# Designing an antibody against a Ferrovum nuclease

Our target is a putative pre-16S rRNA nuclease from unclassified Ferrovum: MPEGTLLAFDYGLRFTGIAIGELALRTARPLETIETKNYSECLNLANMIVREWDPVLLVVGLPLDKEGNEQPLTEACRQFARDLESLTSIKSVLIDERYTSLEADLRMKERGLKVKDRMLTQHAEAAAIILQSYMESDVHE

Our starting design is an antibody Fv: VH: EVQLQQSGAELVRAGSSVKMSCKASGYTFTSKEINWVKQRPGQGLEWIGYINPKRERGKYNEKFKGKTTLTVDKSSSTAYMQLRSLTSEDSAVYFCARPQDSYSAPAIGYWGQGTTLTVSS VL: DISMTQGTSSLSARLGDRVTISCRASQDIKDHLNWYQQKPDGTVSLLIYYTDNLHSGVPSRFSGSGSGTDYSLTISTLEQEDIATYFCQQYFQLPWTFGGGTKLEIK

A model of the two together, with the target as the first chain:
Amino acid sequence: MPEGTLLAFDYGLRFTGIAIGELALRTARPLETIETKNYSECLNLANMIVREWDPVLLVVGLPLDKEGNEQPLTEACRQFARDLESLTSIKSVLIDERYTSLEADLRMKERGLKVKDRMLTQHAEAAAIILQSYMESDVHE
Amino acid sequence: EVQLQQSGAELVRAGSSVKMSCKASGYTFTSKEINWVKQRPGQGLEWIGYINPKRERGKYNEKFKGKTTLTVDKSSSTAYMQLRSLTSEDSAVYFCARPQDSYSAPAIGYWGQGTTLTVSS
Amino acid sequence: DISMTQGTSSLSARLGDRVTISCRASQDIKDHLNWYQQKPDGTVSLLIYYTDNLHSGVPSRFSGSGSGTDYSLTISTLEQEDIATYFCQQYFQLPWTFGGGTKLEIK
């Protein structure tokens, strides 16, 4: 089982959720949500967070519809993963994120978070679900 | 208030090693990475690498991996750079520096005064 | 490695002039560009980060612009204290690299 810290990203045009996990423990938790006005600002802030935590792998959610078809944001997430790998020199992988927003909302309701607080933390929870899905899949070595 | 105080000038023989220091004050040492930058006389700036004091890990410019080792001592809030197998090409001013307080960019906002290294044959 | 080219190594201008220093990257760096000033005594300071944001304490006469591969630093009204060498630096890809510098002198 590989060791080290993982970071996951739920990229969005305005909000990007970030989660952190430990591969050996197969656990993920929300870390934070960043709000940015443009793509380059998002890359820059994500890079700073990656440098702070020094992960061994980056995991980026890939939005697809229920049938697995491309959505408007799909190519942007692929580009985000490629550019973040360039910025950080840390391998990035894409993970199908279907249904992550609904699961994140349900998890926050179980914790009693208010509706407005769920909006602010929803993206980080979605990133945590993305990272958990990666660690539970057979994709890793 | 933030200060990076570097060790004094060094005159060393070719083939030897040198270890220079960068003492940080005015902020939480483990909160910011320490970068190292080389400037040869009359030339530009060259990024050597950085070290994350909290994690005690960093990234190196590949050109310098075999030449340099970056370390920290958390208890003294001091970063170190060791250069080995010195040649005349290593004669330069070496800066330590840390990022600005804003997390919006990894720009190097605070610089030490530099340590001049002269390598004699 | 991404190379950074400052096409002018030395520039002379008069007090009060508008001065522009150019920097070109060998590939698109997505605005991940900083500007540094090195005074004649060797002191290095950050001026501009992320293309066009002024570092704390930097006079408003300094500004940055550009995108893609082409970036500029502008001093709107040159002052005596602006005598220095100016370096651009990309941080889009490791290793981080600097331009060769542009030495600014008052004539």
């Amino acid at each position: 089982m590989p060791e080290g810290t993982l970071l996951a990203f739920d990229y969005g045009l305005r909000f990007t959720g970030i989660a952190i996990g430990e591969l050996a423990l197969r656990t993920a938790r929300p870390l934070e949500t960043i709000e940015t006005k443009n793509y380059s600002e998002c890359l820059n802030l994500a890079n700073m967070i990656v440098r702070e935590w020094d992960p061994v792998l980056l995991v980026v959610g890939l939005p697809l519809d229920k049938e697995g078809n491309e959505q408007p944001l799909t190519e942007a997430c692929r580009q985000f993963a490629r550019d973040l790998e360039s910025l950080t020199s840390i391998k990035s992988v894409l993970i199908d994120e279907r249904y992550t927003s609904l699961e994140a909302d349900l998890r926050m309701k179980e914790r009693g978070l208010k509706v407005k607080d769920r909006m602010l933390t929803q993206h980080a929870e979605a990133a945590a679900i993305i990272l958990q899905s990666y660690m539970e899949s057979d994709v890793h070595e | 208030e933030v200060q990076l105080q570097q060790s004094g000038a060094e005159l060393v023989r070719a083939g030897s090693s040198v270890k220079m220091s960068c003492k940080a004050s005015g902020y939480t040492f483990t909160s910011k990475e320490i970068n190292w930058v080389k400037q040869r006389p009359g030339q530009g700036l060259e990024w050597i690498g950085y070290i994350n004091p909290k994690r005690e890990r960093g990234k190196y410019n590949e050109k310098f991996k075999g030449k340099t080792t970056l370390t920290v001592d958390k208890s003294s809030s001091t970063a170190y750079m060791q250069l080995r197998s010195l040649t005349s090409e290593d004669s330069a001013v070496y800066f330590c520096a840390r990022p600005q307080d804003s997390y919006s960019a990894p720009a190097i906002g605070y610089w030490g005064q530099g340590t001049t290294l002269t390598v004699s044959s | 490695d991404i190379s950074m080219t400052q096409g002018t190594s030395s520039l002379s201008a008069r007090l009060g002039d508008r001065v522009t220093i150019s920097c070109r990257a060998s590939q698109d760096i997505k605005d991940h560009l900083n500007w540094y000033q090195q005074k004649p005594d060797g002191t290095v300071s950050l001026l501009i980060y992320y293309t066009d944001n002024l570092h704390s304490g930097v006079p408003s006469r300094f500004s940055g612009s550009g995108s893609g591969t082409d970036y500029s630093l502008t001093i709107s009204t040159l002052e005596q204290e602006d005598i220095a060498t100016y370096f651009c630096q990309q941080y889009f890809q490791l290793p981080w690299t600097f331009g060769g510098g542009t030495k600014l002198e008052i004539k």

The site is a largely helical surface. Target S40 to W53 offer a mix of polar, hydrophobic and charged side chains, including R51, which lies beside heavy E33 and light W96. A neighboring stretch, target D83 to S89, faces the light chain. Antibody residues always carry the label heavy or light, and numbering runs sequentially along each chain, without a standard antibody scheme.

Nothing here is measured: every structure and every effect on binding is predicted. Each step makes one mutation in the template, meaning the best design so far.

Step 1. Heavy G109A, when placed in the template, is predicted to leave binding about where it was. Neither glycine nor alanine makes a steady contact with the target from this CDR-H3 position, so the added methyl group seems to have little to act on. We keep the starting design.

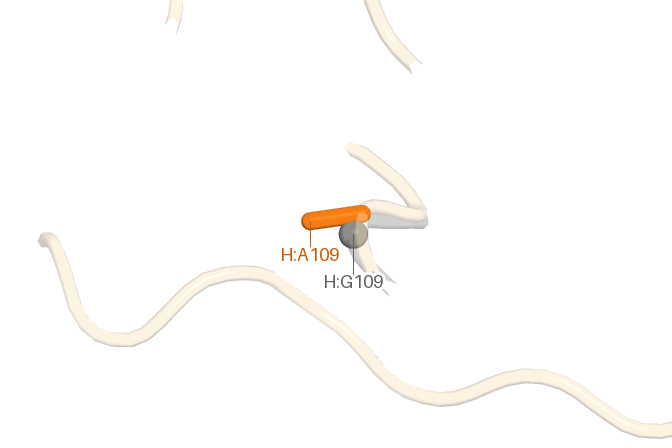
Heavy G109A has no target residue near enough to draw; in these close-ups, old side chains are gray, new ones orange and target residues blue. Each close-up shows one of several predicted models, with close polar atoms joined by dashes; the text follows the consensus of the predictions, so the two can differ.

Step 2. For light Y91T, the predicted effect on binding is favorable. The tyrosine, in CDR-L3, hydrogen-bonds to target N44, whereas threonine only grazes target L87. Nearby, light Y50 trades a hydrogen bond to the backbone of target S40 for one to its side chain, light H32 leaves target L43, and light Q93 loses its bond to target S86. These contacts do not readily explain the gain; perhaps the smaller side chain relieves crowding. Light T91 enters the template.

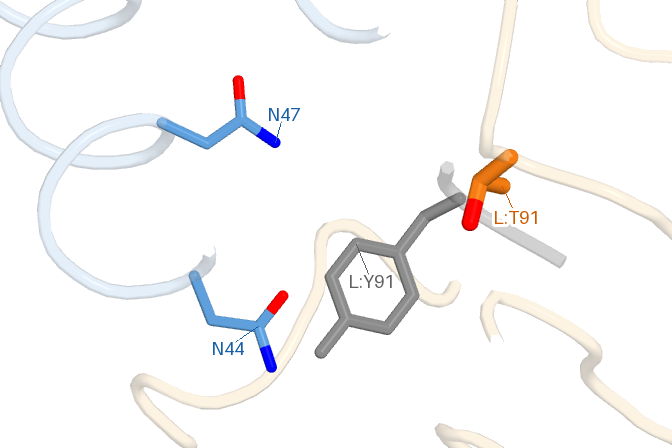
Light Y91T is shown with target N44 and N47.

Step 3. One would expect the light F92L variant to bind far more weakly than the template. This CDR-L3 phenylalanine rests against target S86 and L87, and its backbone hydrogen-bonds to that of target L87. With leucine, the antibody cannot be placed reliably, so we have no new contacts to read. Leucine is hydrophobic too, which suggests that the ring's size and flat shape matter. Phenylalanine stays.

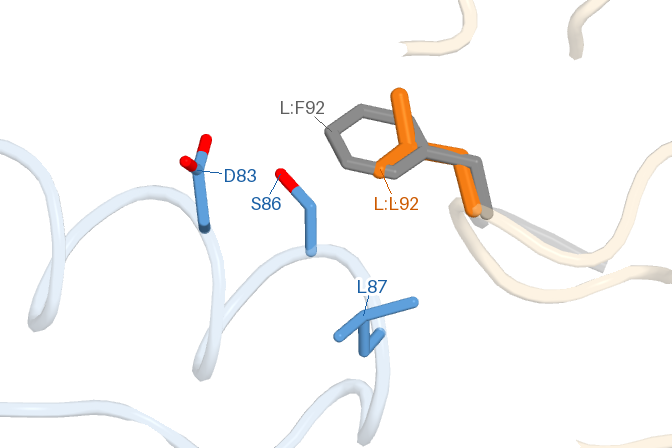
Light F92L is laid onto the earlier design's pose, beside target D83, S86 and L87.

Step 4. Should heavy Y103P be made, recognition of the target is predicted to continue essentially unaltered. Tyrosine at this CDR-H3 position lies against target L45 and M48, and proline does the same. Apparently this hydrophobic patch has no special need for an aromatic ring. With nothing gained, the template stands.

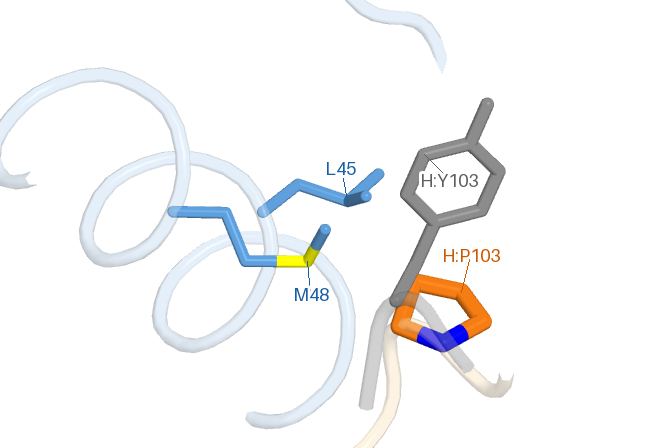
Heavy Y103P appears with target L45 and M48.

Step 5. Heavy E33L, placed in the template, shifts predicted binding very unfavorably. The glutamate, in CDR-H1, forms a salt bridge with target R51. Leucine has similar bulk but no charge to offer the arginine, and the variant yields no trustworthy bound arrangement. Loss of the charge pair is the likely cause, and we keep glutamate.

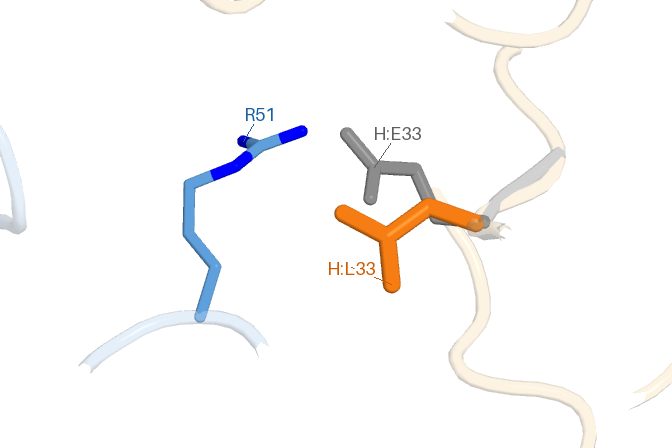
Heavy E33L is overlaid on the earlier design's pose, next to target R51.

Step 6. For heavy E33G, the computed effect on binding is strongly unfavorable. Glycine removes the side chain that pairs with target R51, and again the antibody's placement is uncertain. Since a bulky replacement and a minimal one fare alike, we can infer that the carboxylate is what counts. The template is unchanged.

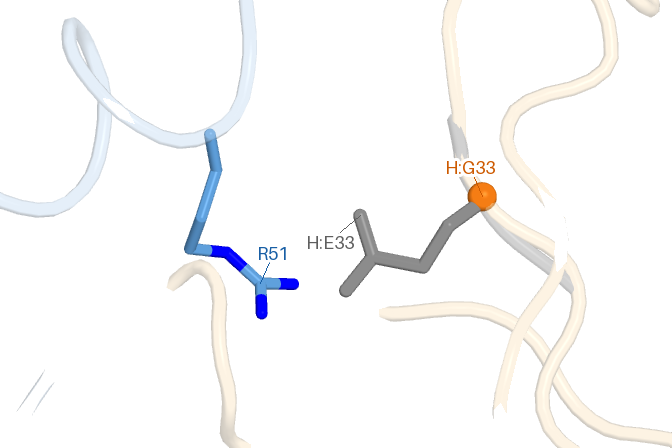
Heavy E33G is overlaid on the earlier design's pose, with target R51.

Step 7. One would expect the heavy Y103R variant to bind more tightly than the template. Where tyrosine touches target L45 and M48, arginine lies along target L45 and I49 and forms salt bridges with target E32 and E52. Heavy P106 also settles against target M48. Arginine plausibly suits both features of this surface: its carbon chain covers the hydrophobic patch, while its positive tip reaches the acids beyond. We carry heavy R103 forward.

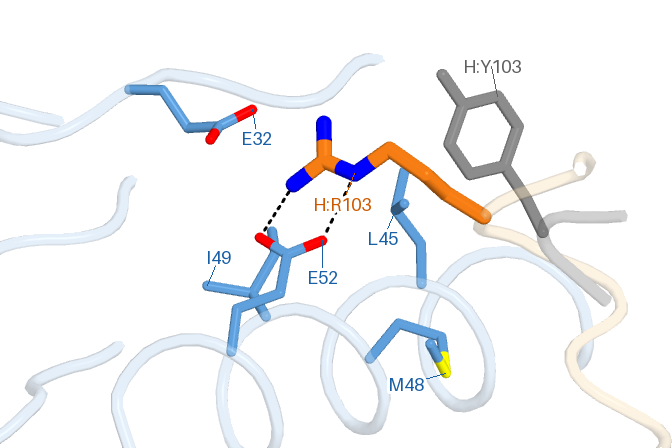
Heavy Y103R is shown among target E32, L45, M48, I49 and E52.

Step 8. Should heavy Y50N be made, recognition is expected to deteriorate. This CDR-H2 tyrosine leans on target R51, while the shorter asparagine finds no lasting contact. The surroundings adjust too: heavy R55 and heavy K59 gain hydrogen bonds to the target backbone, but heavy N52 loses its bond to the backbone of target E52, and heavy R103 leaves target L45. The new bonds apparently do not make up for a ring against the arginine, so tyrosine remains.

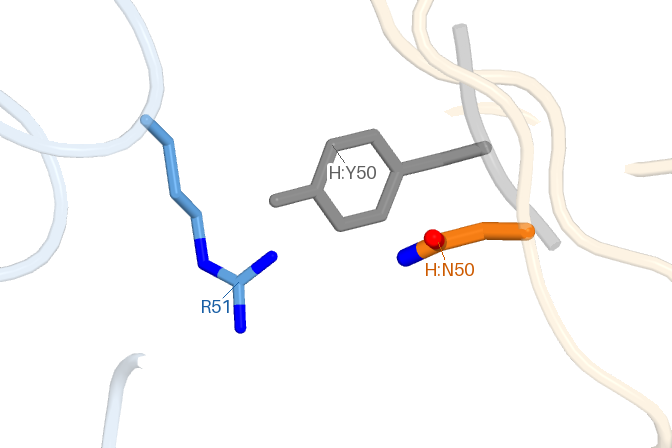
Heavy Y50N appears beside target R51.

Step 9. Heavy S104Q, introduced into the template, leaves predicted binding roughly where it was. The serine, in CDR-H3, hydrogen-bonds through its backbone to target N44. Glutamine instead hydrogen-bonds to target E41 and rests against both it and target L45. Elsewhere, heavy R57 gains a bond to the backbone of target D54, while heavy Y50 comes off target R51 and heavy R103 off target L45. Gains and losses seem to cancel, and we keep serine.

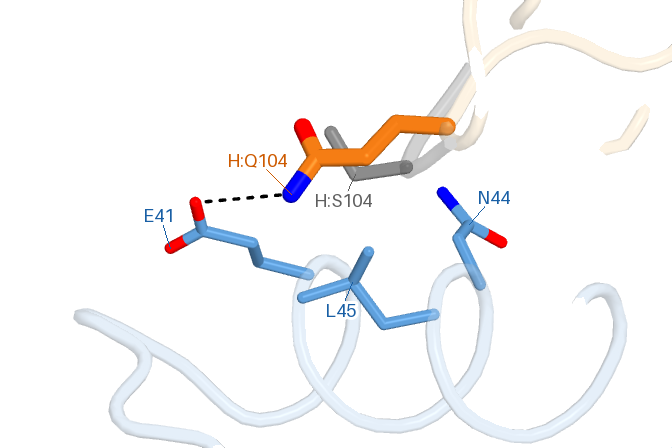
Heavy S104Q is shown with target E41, N44 and L45.

Step 10. For light W96E, the modelled effect on binding is favorable. Tryptophan at this CDR-L3 position lies against target R51; glutamate forms a salt bridge with it, giving that arginine an acidic partner from each chain. Heavy R55, heavy K59 and heavy S104 gain contact with target E52, I90 and E41, respectively. In exchange, heavy N52 loses its hydrogen bonds to the target backbone, and heavy R103 its bridge to target E52. The new charge pair probably helps outweigh those losses. Light E96 joins the template.

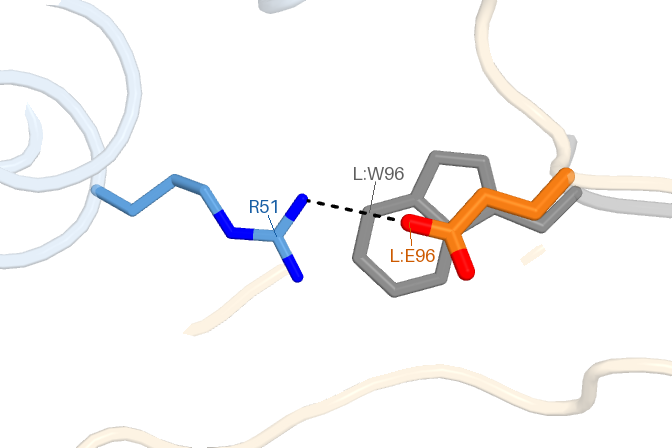
Light W96E appears next to target R51.

Step 11. One would expect the light T91Y variant to bind more weakly than the template. Restoring the original tyrosine replaces a glancing contact with target L87 by packing and a hydrogen bond at target N44. Among other shifts, heavy R55, heavy R103 and heavy S104 lose their packing against target E52, L45 and E41, respectively. This agrees with step 2, and suggests that the large ring makes its local bond at a cost to the overall fit. Threonine stays.

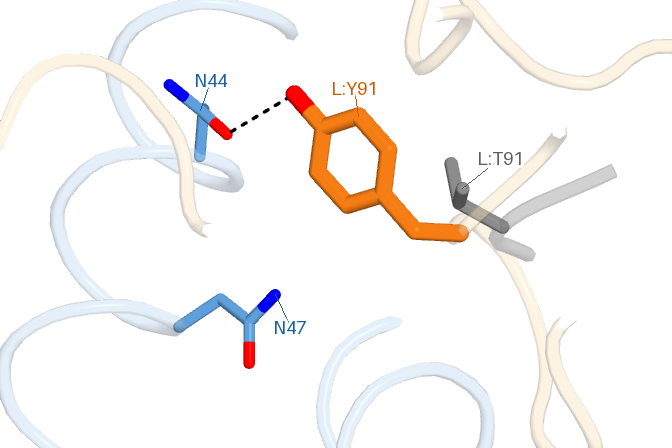
Light T91Y is drawn with target N44 and N47.

Step 12. Should heavy R103H be made, recognition is predicted to deteriorate. Histidine still touches target L45, but the salt bridge to target E32 is gone, as we might expect of a shorter, mostly neutral side chain. Some packing by heavy S104, heavy P106 and light F92 goes too. Tyrosine, proline and histidine all reach the hydrophobic patch, so arginine's advantage probably lies in its charge and reach. We retain it.

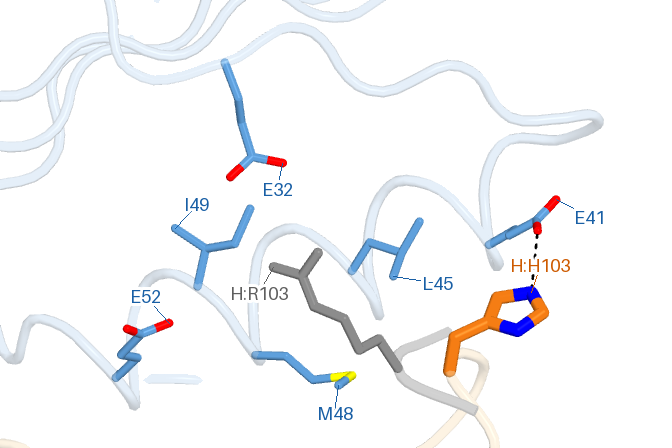
Heavy R103H is shown among target E32, E41, L45, M48, I49 and E52.

Step 13. Heavy S104G, placed in the template, shifts computed binding unfavorably. Serine now rests against target E41 as well as bonding through its backbone to target N44, whereas glycine merely brushes target N44, L45 and M48. Heavy P106 also leaves target M48. Given that glutamine is tolerated in step 9, the position seems to benefit from having a side chain, whether to meet target E41 or to limit the loop's flexibility. Serine remains.

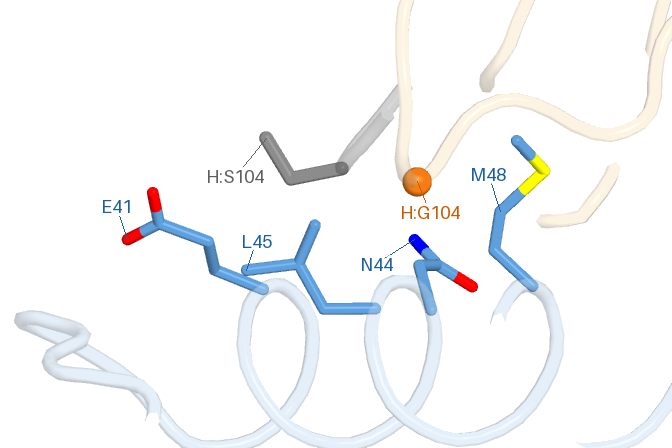
Heavy S104G appears with target E41, N44, L45 and M48.

Step 14. For light F92H, the predicted effect on binding is strongly unfavorable. Phenylalanine here covers target D83, S86 and L87, with its backbone hydrogen-bonded to the latter two. Histidine keeps only a faint contact with target L87, and although heavy N52 regains its bonds to the target backbone, heavy-chain packing is lost elsewhere. Taken with the leucine result, this suggests a need for a side chain that is both aromatic and nonpolar. We keep phenylalanine.

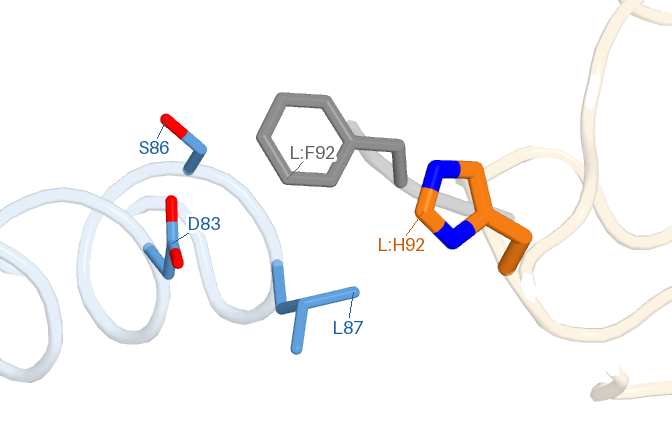
Light F92H is drawn with target D83, S86 and L87.

Step 15. One would expect the heavy G109A variant, now built on the current template, to bind about as tightly as that template. As in step 1, neither residue holds a contact with the target. The intervening mutations have apparently given this position no new role, and glycine stays.

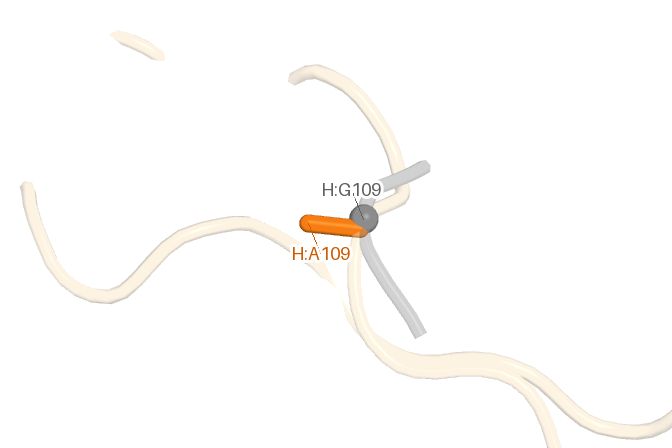
Heavy G109A is shown with no target residue close enough to draw.

Step 16. Should light E96D be made, recognition is expected to deteriorate. Aspartate keeps the negative charge but is one methylene shorter, and the salt bridge with target R51 dwindles to a marginal contact. Other interactions appear, including a bridge from heavy R103 to target E52, while heavy R55, heavy R57 and heavy S104 lose packing. It seems that the charge must also reach its partner. The template keeps glutamate.

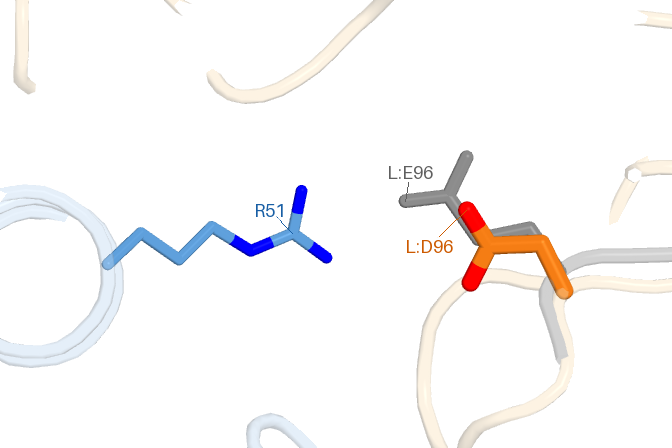
Light E96D appears beside target R51.

Step 17. Heavy R55Q, when placed in the template, shifts predicted binding very unfavorably. This CDR-H2 arginine lies across target E52 and W53, whereas glutamine sits against target D54. Heavy R103 and heavy S104 also lose packing against target L45 and E41, respectively. A long, positive side chain plausibly suits an acidic and aromatic patch, although these contacts only partly explain so large a drop. Arginine stays.

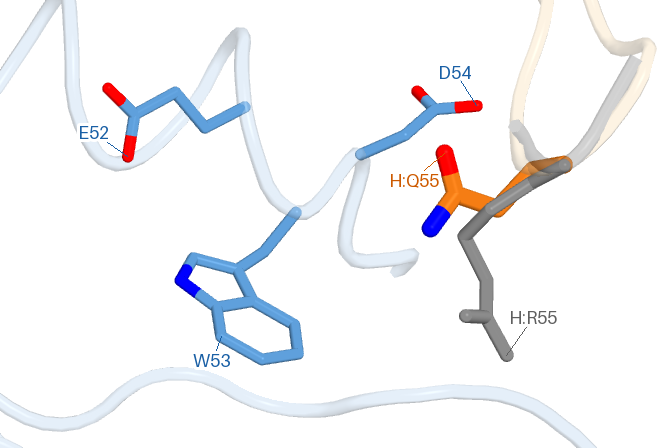
Heavy R55Q is shown with target E52, W53 and D54, with the old binder laid onto the new pose.

The best design overall is therefore the template from step 10, which carries light Y91T, heavy Y103R and light W96E. It is predicted to bind far better than the start, and its interface is modelled with confidence.

Here is its sequence: VH: EVQLQQSGAELVRAGSSVKMSCKASGYTFTSKEINWVKQRPGQGLEWIGYINPKRERGKYNEKFKGKTTLTVDKSSSTAYMQLRSLTSEDSAVYFCARPQDSRSAPAIGYWGQGTTLTVSS VL: DISMTQGTSSLSARLGDRVTISCRASQDIKDHLNWYQQKPDGTVSLLIYYTDNLHSGVPSRFSGSGSGTDYSLTISTLEQEDIATYFCQQTFQLPETFGGGTKLEIK

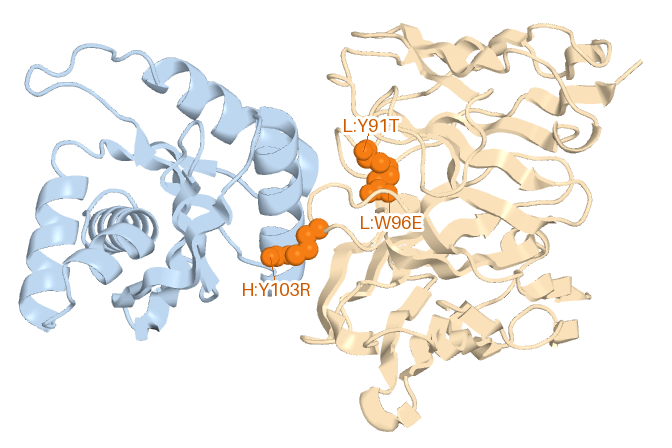
The whole final complex shows the target in pale blue and the antibody in pale orange, with side chains that differ from the start as orange spheres.

So what does this target want from a binder? The predictions favor surrounding target R51 with glutamates at heavy 33 and light 96, and a tyrosine ring at heavy 50. They favor arginine at heavy 103, crossing target L45 to reach target E32, and at heavy 55, against target E52 and W53. They also favor phenylalanine at light 92, over target S86 and L87, with a compact threonine beside it at light 91 and a polar side chain, serine or glutamine, at heavy 104. Heavy K54, heavy R57 and light K30 add modelled salt bridges to target E52, D54 and D83, respectively, though no step tests them.

The predictions argue most strongly against removing the acid at heavy 33, or replacing light F92 or heavy R55, even with a broadly similar residue. They also disfavor shortening the acid at light 96, losing the ring at heavy 50 or the charge at heavy 103, and placing glycine at heavy 104. And they disfavor tyrosine at light 91 despite its hydrogen bond, a reminder to judge each contact together with the fit of the whole interface.